The target is a xylose isomerase-like TIM barrel domain-containing protein from Actinomycetes.

Target sequence: MVVRVCGIGDEGADSLVGQVRLHERLGLRGIELRAVDGRRVHELDAAGLDRVVAAVGGAGLVVPVLDTPLGDWSTTIGRDLADDERVLRASAGAAARLGCTRLRIMSYPNDGRPEPDWRRAVVERVRALARIAEDLGVTLLHENCVGWAGAGAERTLALLDEVGSPALRLLFDTGNGLAHGYPALPFLREVIPYVDHVHVKDGRRVGGTAVFGTPGSGEVRLGECVGLLLDAGYRGWFSLEPHVALIPHLDVADDPERRARAYADCVHAFRTLVGAVPAVTG

Starting minibinder: MFLLDDIEELLKIEDREELEKKFKEIIKRHNMSPIELSMILSSPESPKISVEKMEEIVSIVDEILEK

A model of the two together, with the target as the first chain:
Amino acid sequence: MVVRVCGIGDEGADSLVGQVRLHERLGLRGIELRAVDGRRVHELDAAGLDRVVAAVGGAGLVVPVLDTPLGDWSTTIGRDLADDERVLRASAGAAARLGCTRLRIMSYPNDGRPEPDWRRAVVERVRALARIAEDLGVTLLHENCVGWAGAGAERTLALLDEVGSPALRLLFDTGNGLAHGYPALPFLREVIPYVDHVHVKDGRRVGGTAVFGTPGSGEVRLGECVGLLLDAGYRGWFSLEPHVALIPHLDVADDPERRARAYADCVHAFRTLVGAVPAVTG
Amino acid sequence: MFLLDDIEELLKIEDREELEKKFKEIIKRHNMSPIELSMILSSPESPKISVEKMEEIVSIVDEILEK
Repeated sequence: MVVRVCGIGDEGADSLVGQVRLHERLGLRGIELRAVDGRRVHELDAAGLDRVVAAVGGAGLVVPVLDTPLGDWSTTIGRDLADDERVLRASAGAAARLGCTRLRIMSYPNDGRPEPDWRRAVVERVRALARIAEDLGVTLLHENCVGWAGAGAERTLALLDEVGSPALRLLFDTGNGLAHGYPALPFLREVIPYVDHVHVKDGRRVGGTAVFGTPGSGEVRLGECVGLLLDAGYRGWFSLEPHVALIPHLDVADDPERRARAYADCVHAFRTLVGAVPAVTG
Repeated sequence: MFLLDDIEELLKIEDREELEKKFKEIIKRHNMSPIELSMILSSPESPKISVEKMEEIVSIVDEILEK
């Protein structure tokens, strides 16, 4: 069985060229795009997007997911819908140029309103975006991260049920439950039928938050998560998001070579872990 | 105040007591949990934060959760 491994390129390098070269050197066949040359992909002008398409295509890289800022920390649920519609349409347009049909979203930090009002507004917003995504032929992948539905399986499943759109599915991040206080495996068991993409992140819960670590070195039980996904029929990508800048002792700040090496070490560690999973070996 | 502006101001604070005060102001202003703000601050999509600053944030979260 072949396991598809890629990563979020800007974890390893800031520049478009650096991201592509790093993925080529690592023998990765895919790249998840978020930011290149300090800009989000949806913000690029036509010439910038042309350069991304040429570099990714020239390297033979598949783009399984484009990461959007929709619903992330850079906004709150108080954001004007028209602004989100513009971001969605720009993101879908860029994704189409890249042969990509999946867009990562989150579920909006609160803007100070009571929790029931926050929930209602998030559901209405995501439903509106999902309807646009249906028309555009793209799928929105909600990541268990920040926002109303990031806090656990109950809210994640409620969002899916209340939005009720085939264009809304899930991105499972193996490490984000550490900060929220839920273990990855029980969460995954509840949401696994809806998972279309996986972010690989490991670490330990320390106090009320997470300390990141190299894949396999933490407590999220990555091997068991991979095994559970494969046994359930998942054949999508496993995309590295190790937060190399925040792993203690790597000292990657302002050092592009250390950053690239730390990213490469995380990819290697995950590949080694995957090679030991019974579903892969057997 | 917008969340991005709050975060950018927070990351400039060097004094530990002022950092904690601002952190508490942000979670109250936005009606969010200390856990959610710490996840936002550790996000690679957020303005860059050092390991040392993140360790201070972790200690602030721990103190808040002990109540």

All structures and binding outcomes described here were predicted by computation, and none was measured in a laboratory.

## Round 1: V61Y

V61Y, in the binder's fourth helix, ranked lower than the starting design. The valine had rested against the target's G208, while the tyrosine variant could not be placed reliably. A large ring may not fit so close to this loop's backbone.

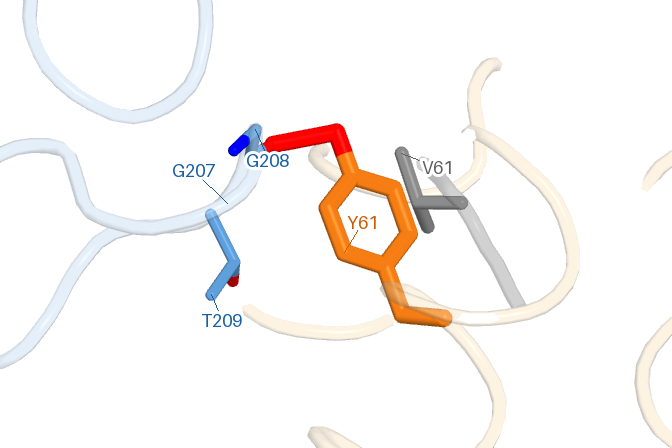
Binder mutation V61Y beside target G207, G208 and T209, with the old side chain gray, the new one orange and target residues blue. Only one of the repeated predictions is pictured each time, with dashes for its possible hydrogen bonds; the text counts only contacts that most of the models share.

## Round 2: N31E, V51A

Together, N31E and V51A lowered the ranking. The binder's loop residue N31 had formed hydrogen bonds with target N110 and R113, and V51, in helix 4, had touched target L246. The variant had no dependable binding pose, so either the new charge or the smaller hydrophobic side chain could have been responsible.

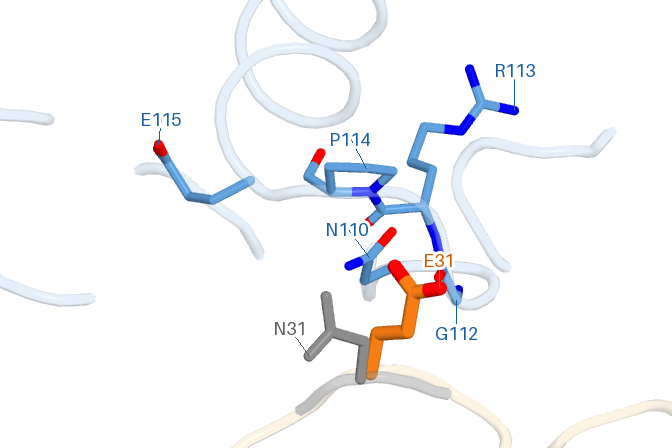
N31E laid onto the earlier design's pose, with target N110, G112, R113, P114 and E115.

## Round 3: R29N

R29N left the ranking about level. Arginine and asparagine alike only grazed target D111 and G112 from helix 2, suggesting that the positive charge contributed little.

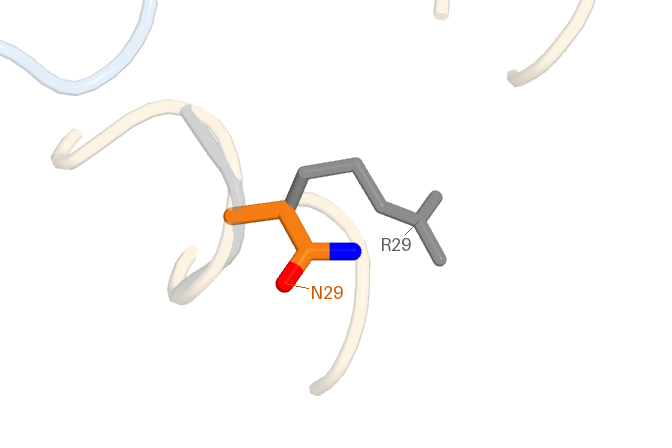
R29N, with no target residue close enough to be drawn.

## Round 4: R29L, I35L

R29L with I35L also made no clear difference. L29 formed a backbone hydrogen bond with target G112, and L35, in helix 3, extended the isoleucine's contact with target A179 to R205 and T209. The pose shifted, however, costing the binder's H30 and N31 their bonds to target G112 and N110. Gains and losses may have cancelled.

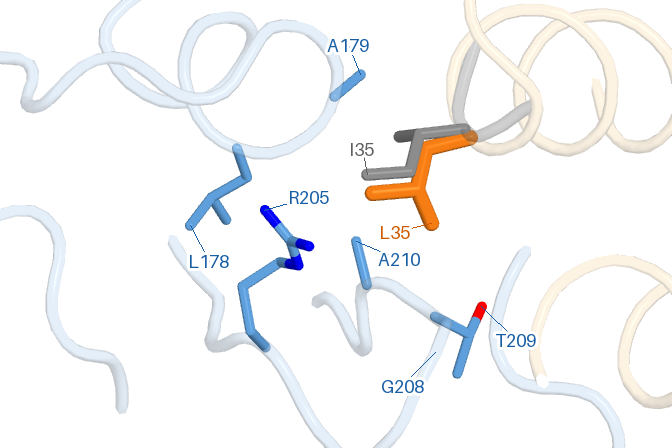
I35L near target A179, R205 and T209, with the old binder laid onto the new pose.

## Round 5: E36N

The ranking fell with E36N. From helix 3, the glutamate had hydrogen-bonded to the backbone of target G147. The shorter asparagine may not have reached it, though the variant's placement was too uncertain to tell. The starting design remained the best so far.

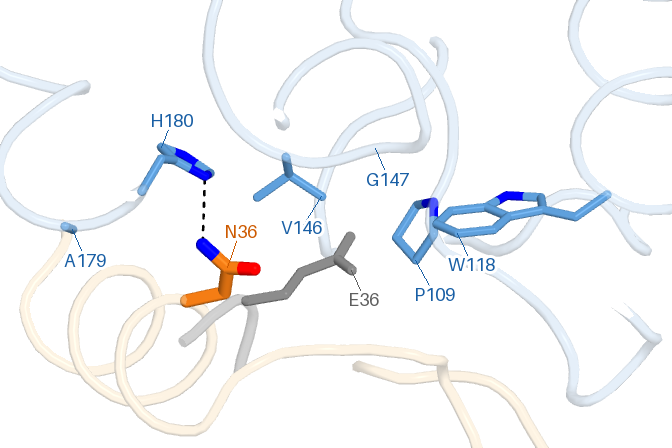
E36N among target residues including V146, G147 and H180.

## Round 6: I35V, M54F

The pair I35V and M54F ranked higher and was carried forward. V35 touched target A179, R205 and T209. In helix 4, where methionine had only brushed target L246, F54 lay against L250. The binder shifted, bringing its F2 onto target T75, T76 and R79. Since leucine at 35 had reached the same residues without a gain, the new aromatic contact was a plausible cause, but neither mutation was tested alone.

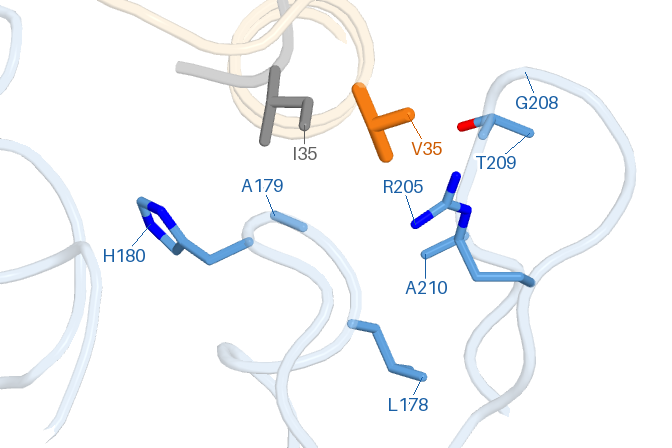
I35V beside target residues including A179, R205 and T209.

## Round 7: V61S

V61S ranked higher still and joined the best design so far. Serine kept the valine's contact with target G208 and added a hydrogen bond to its backbone. The binder's S38 also gained a bond to target T209, although its K48 lost a salt bridge with target D254. A small hydroxyl side chain seemed to suit the exposed backbone of this glycine loop.

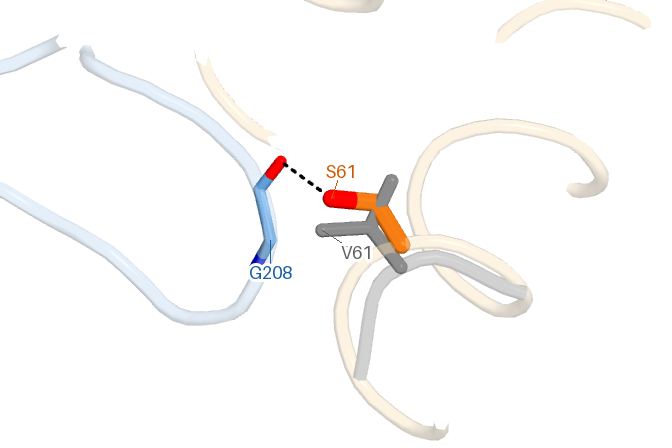
V61S next to target G208.

## Round 8: L4A, E36L, I40S

Combining L4A, E36L and I40S gave about the same rank, and they were not kept. In helix 1, A4 preserved the leucine's contacts with target W73 and S74. In helix 3, L36 traded target H180 for V146 and A179, while S40 gave up the isoleucine's hold on target W73 and V146. One hydrophobic contact may have replaced another. Glutamate at 36 was evidently dispensable in this setting.

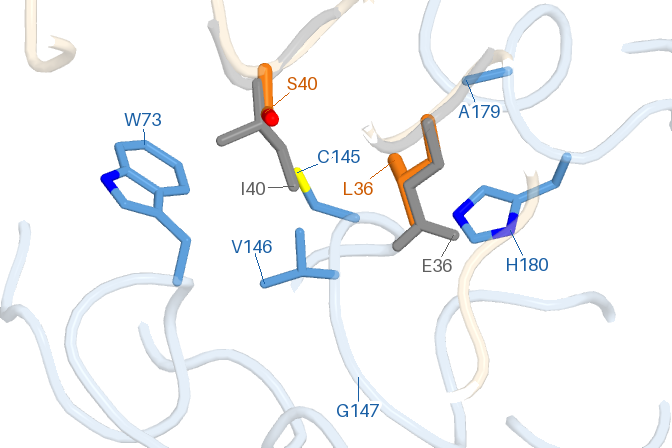
E36L and I40S with target residues including W73, V146, A179 and H180.

## Round 9: L41V, S42K, E45D

The variant carrying L41V, S42K and E45D ranked far lower. In helix 3, V41 lost a faint contact with target H249, and K42 met target F212 where serine had skimmed H243, I247 and P248. In the following loop, D45 kept the salt bridge to target R40 and stayed near the like-charged D72, but no longer touched R34. The pose shifted and the binder's F2 lost its contacts. No single mutation could be blamed.

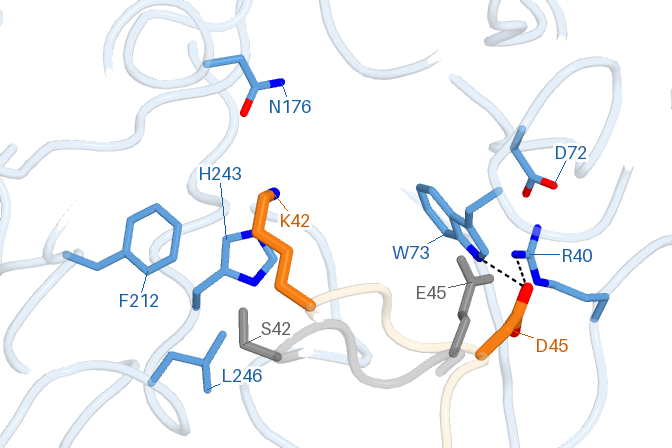
E45D and S42K with target residues including R40, D72, W73 and F212.

## Round 10: F54I

On its own, F54I sent the ranking far lower. Phenylalanine had reached target L250, whereas isoleucine made no lasting contact. The binder moved, and its F2 left target T75, T76 and R79. Hydrophobicity alone was apparently insufficient here, and the ring's reach or shape probably helped set the pose.

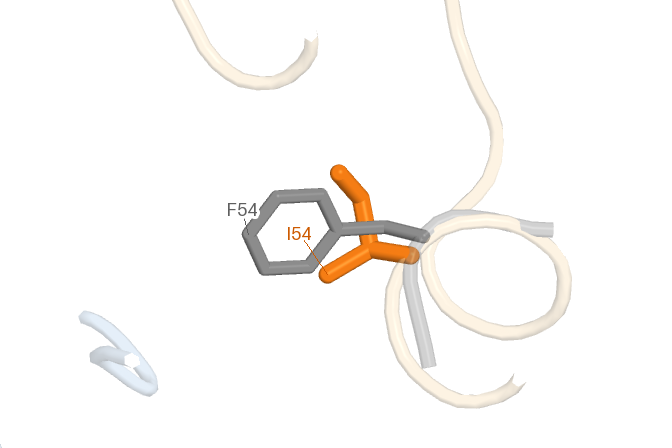
F54I with the old binder laid onto the new pose and no target residue near enough to draw.

## Round 11: I49L, S61V

The rank held roughly steady with I49L and S61V, so neither was adopted. The loop residue I49 had contacted target H249 and L250, and leucine met L246 instead. V61 lost the serine's hydrogen bond to target G208. The pose shifted, again displacing the binder's F2, so that loss alone need not be costly. The contacts did not explain why undoing V61S was tolerated.

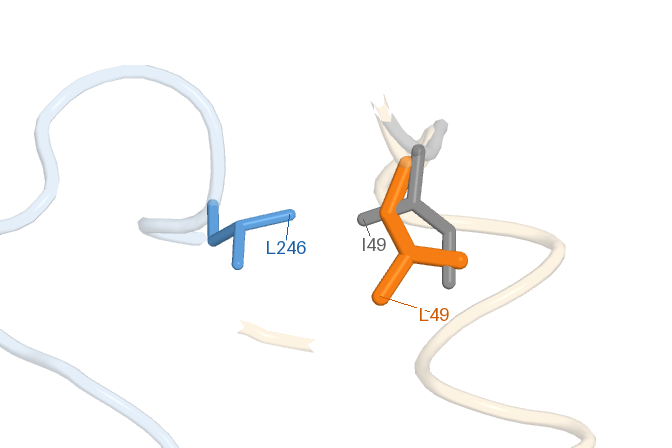
I49L near target L246, with the old binder laid onto the new pose.

## Round 12: S33D, I49E, F54I

S33D, I49E and F54I together ranked far lower, and no trustworthy pose emerged. The binder's loop residue S33 had bonded to the backbone of target A179, while I49 and F54 had both touched target L250. Because F54I alone had caused a large drop, the effect of the new negative charges remained unknown.

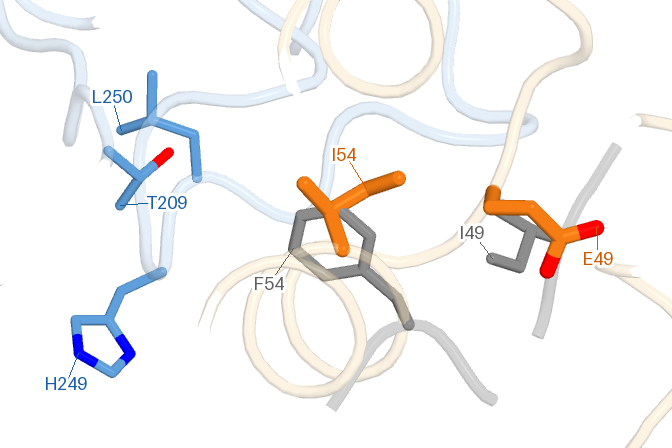
I49E and F54I with target T209, H249 and L250.

## Round 13: S38T

S38T, in helix 3, ranked higher and became part of the best design so far. Threonine retained the serine's hydrogen bonds to target T209 and the G208 backbone, and also nestled against T209. Its extra methyl group probably improved the fit without sacrificing the hydroxyl. Elsewhere, the binder's H30 regained a backbone bond to target N110, and K48 its salt bridge to target D254.

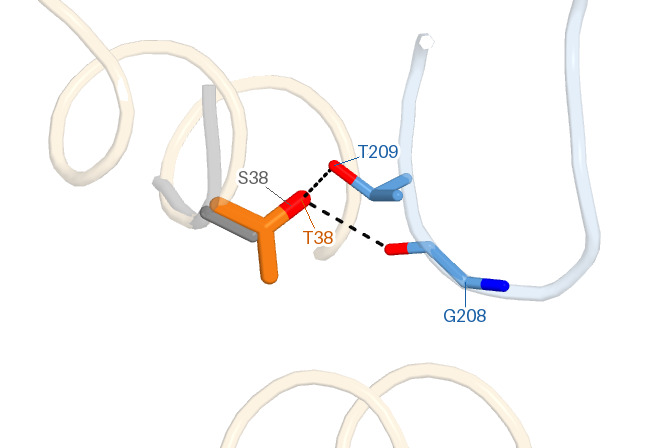
S38T beside target G208 and T209.

## Round 14: R29N, V58I, D62L

A lower rank followed R29N, V58I and D62L. N29 kept the backbone bond to target G112. In helix 4, I58 retained the valine's contact with target T209 but lost G208, and L62 touched target G207 as aspartate had. With R29N previously neutral, added bulk or lost polarity beside the glycine loop was the likelier cause.

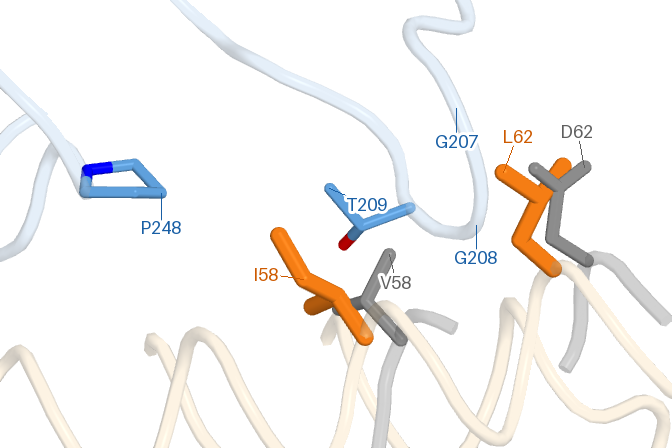
V58I and D62L with target G207, G208, T209 and P248.

## Round 15: R29F, N31G, E45F

R29F, N31G and E45F ranked higher as a set and were kept. F29 preserved the backbone bond to target G112 and added close contact with D111 and G112. G31 lost the asparagine's hydrogen bond to target N110. F45 stayed against target R34 and W73, giving up salt bridges to R34 and R40. An aromatic ring can pair well with arginine and tryptophan, which may have compensated, but the individual contributions were not separated.

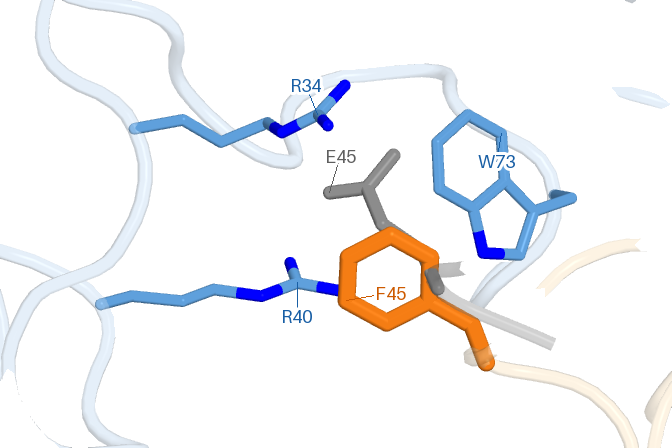
E45F with target R34, R40 and W73.

## What the predictions favor

The best design overall carried R29F, N31G, I35V, S38T, E45F, M54F and V61S. It ranked far higher than the start, with a confidently predicted interface.

Final sequence: MFLLDDIEELLKIEDREELEKKFKEIIKFHGMSPVELTMILSSPFSPKISVEKFEEIVSISDEILEK

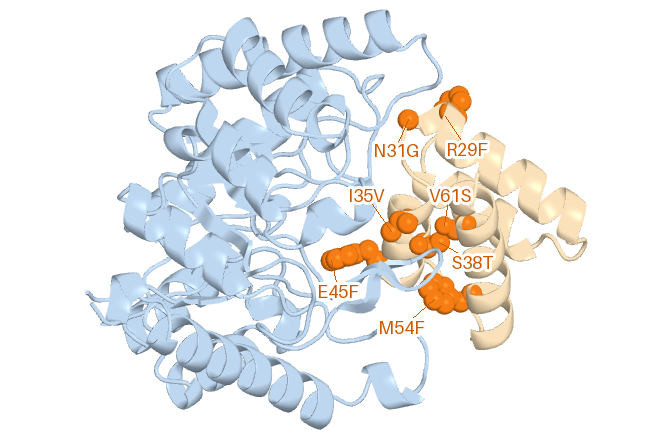
The final complex, with the target pale blue, the binder pale orange and side chains differing from the start as orange spheres.

Along the target's G207–T209 stretch, the predictions favor small hydroxyl side chains: threonine at binder position 38 and, less consistently, serine at 61. They disfavor tyrosine at 61 and, more tentatively, replacing the neighboring V58 and D62 with larger hydrophobic residues.

Elsewhere, hydrophobic binder residues carry much of the modelled interface: V35 and M39 around target A179, L3, I40 and F45 around target W73, and V51 at target L250. Phenylalanine is strongly preferred over isoleucine at binder position 54, although it showed no steady contact in the final model. The rings at 29 and 45 are supported only in combination with G31.

Hydrogen bonds complete the interface, linking binder F29 and H30 to target G112 and N110, binder S33 to target A179, and binder S43 and S46 to target H249. At binder position 36, the predictions favor keeping glutamate and avoiding asparagine, with leucine tolerated in the one combination tried.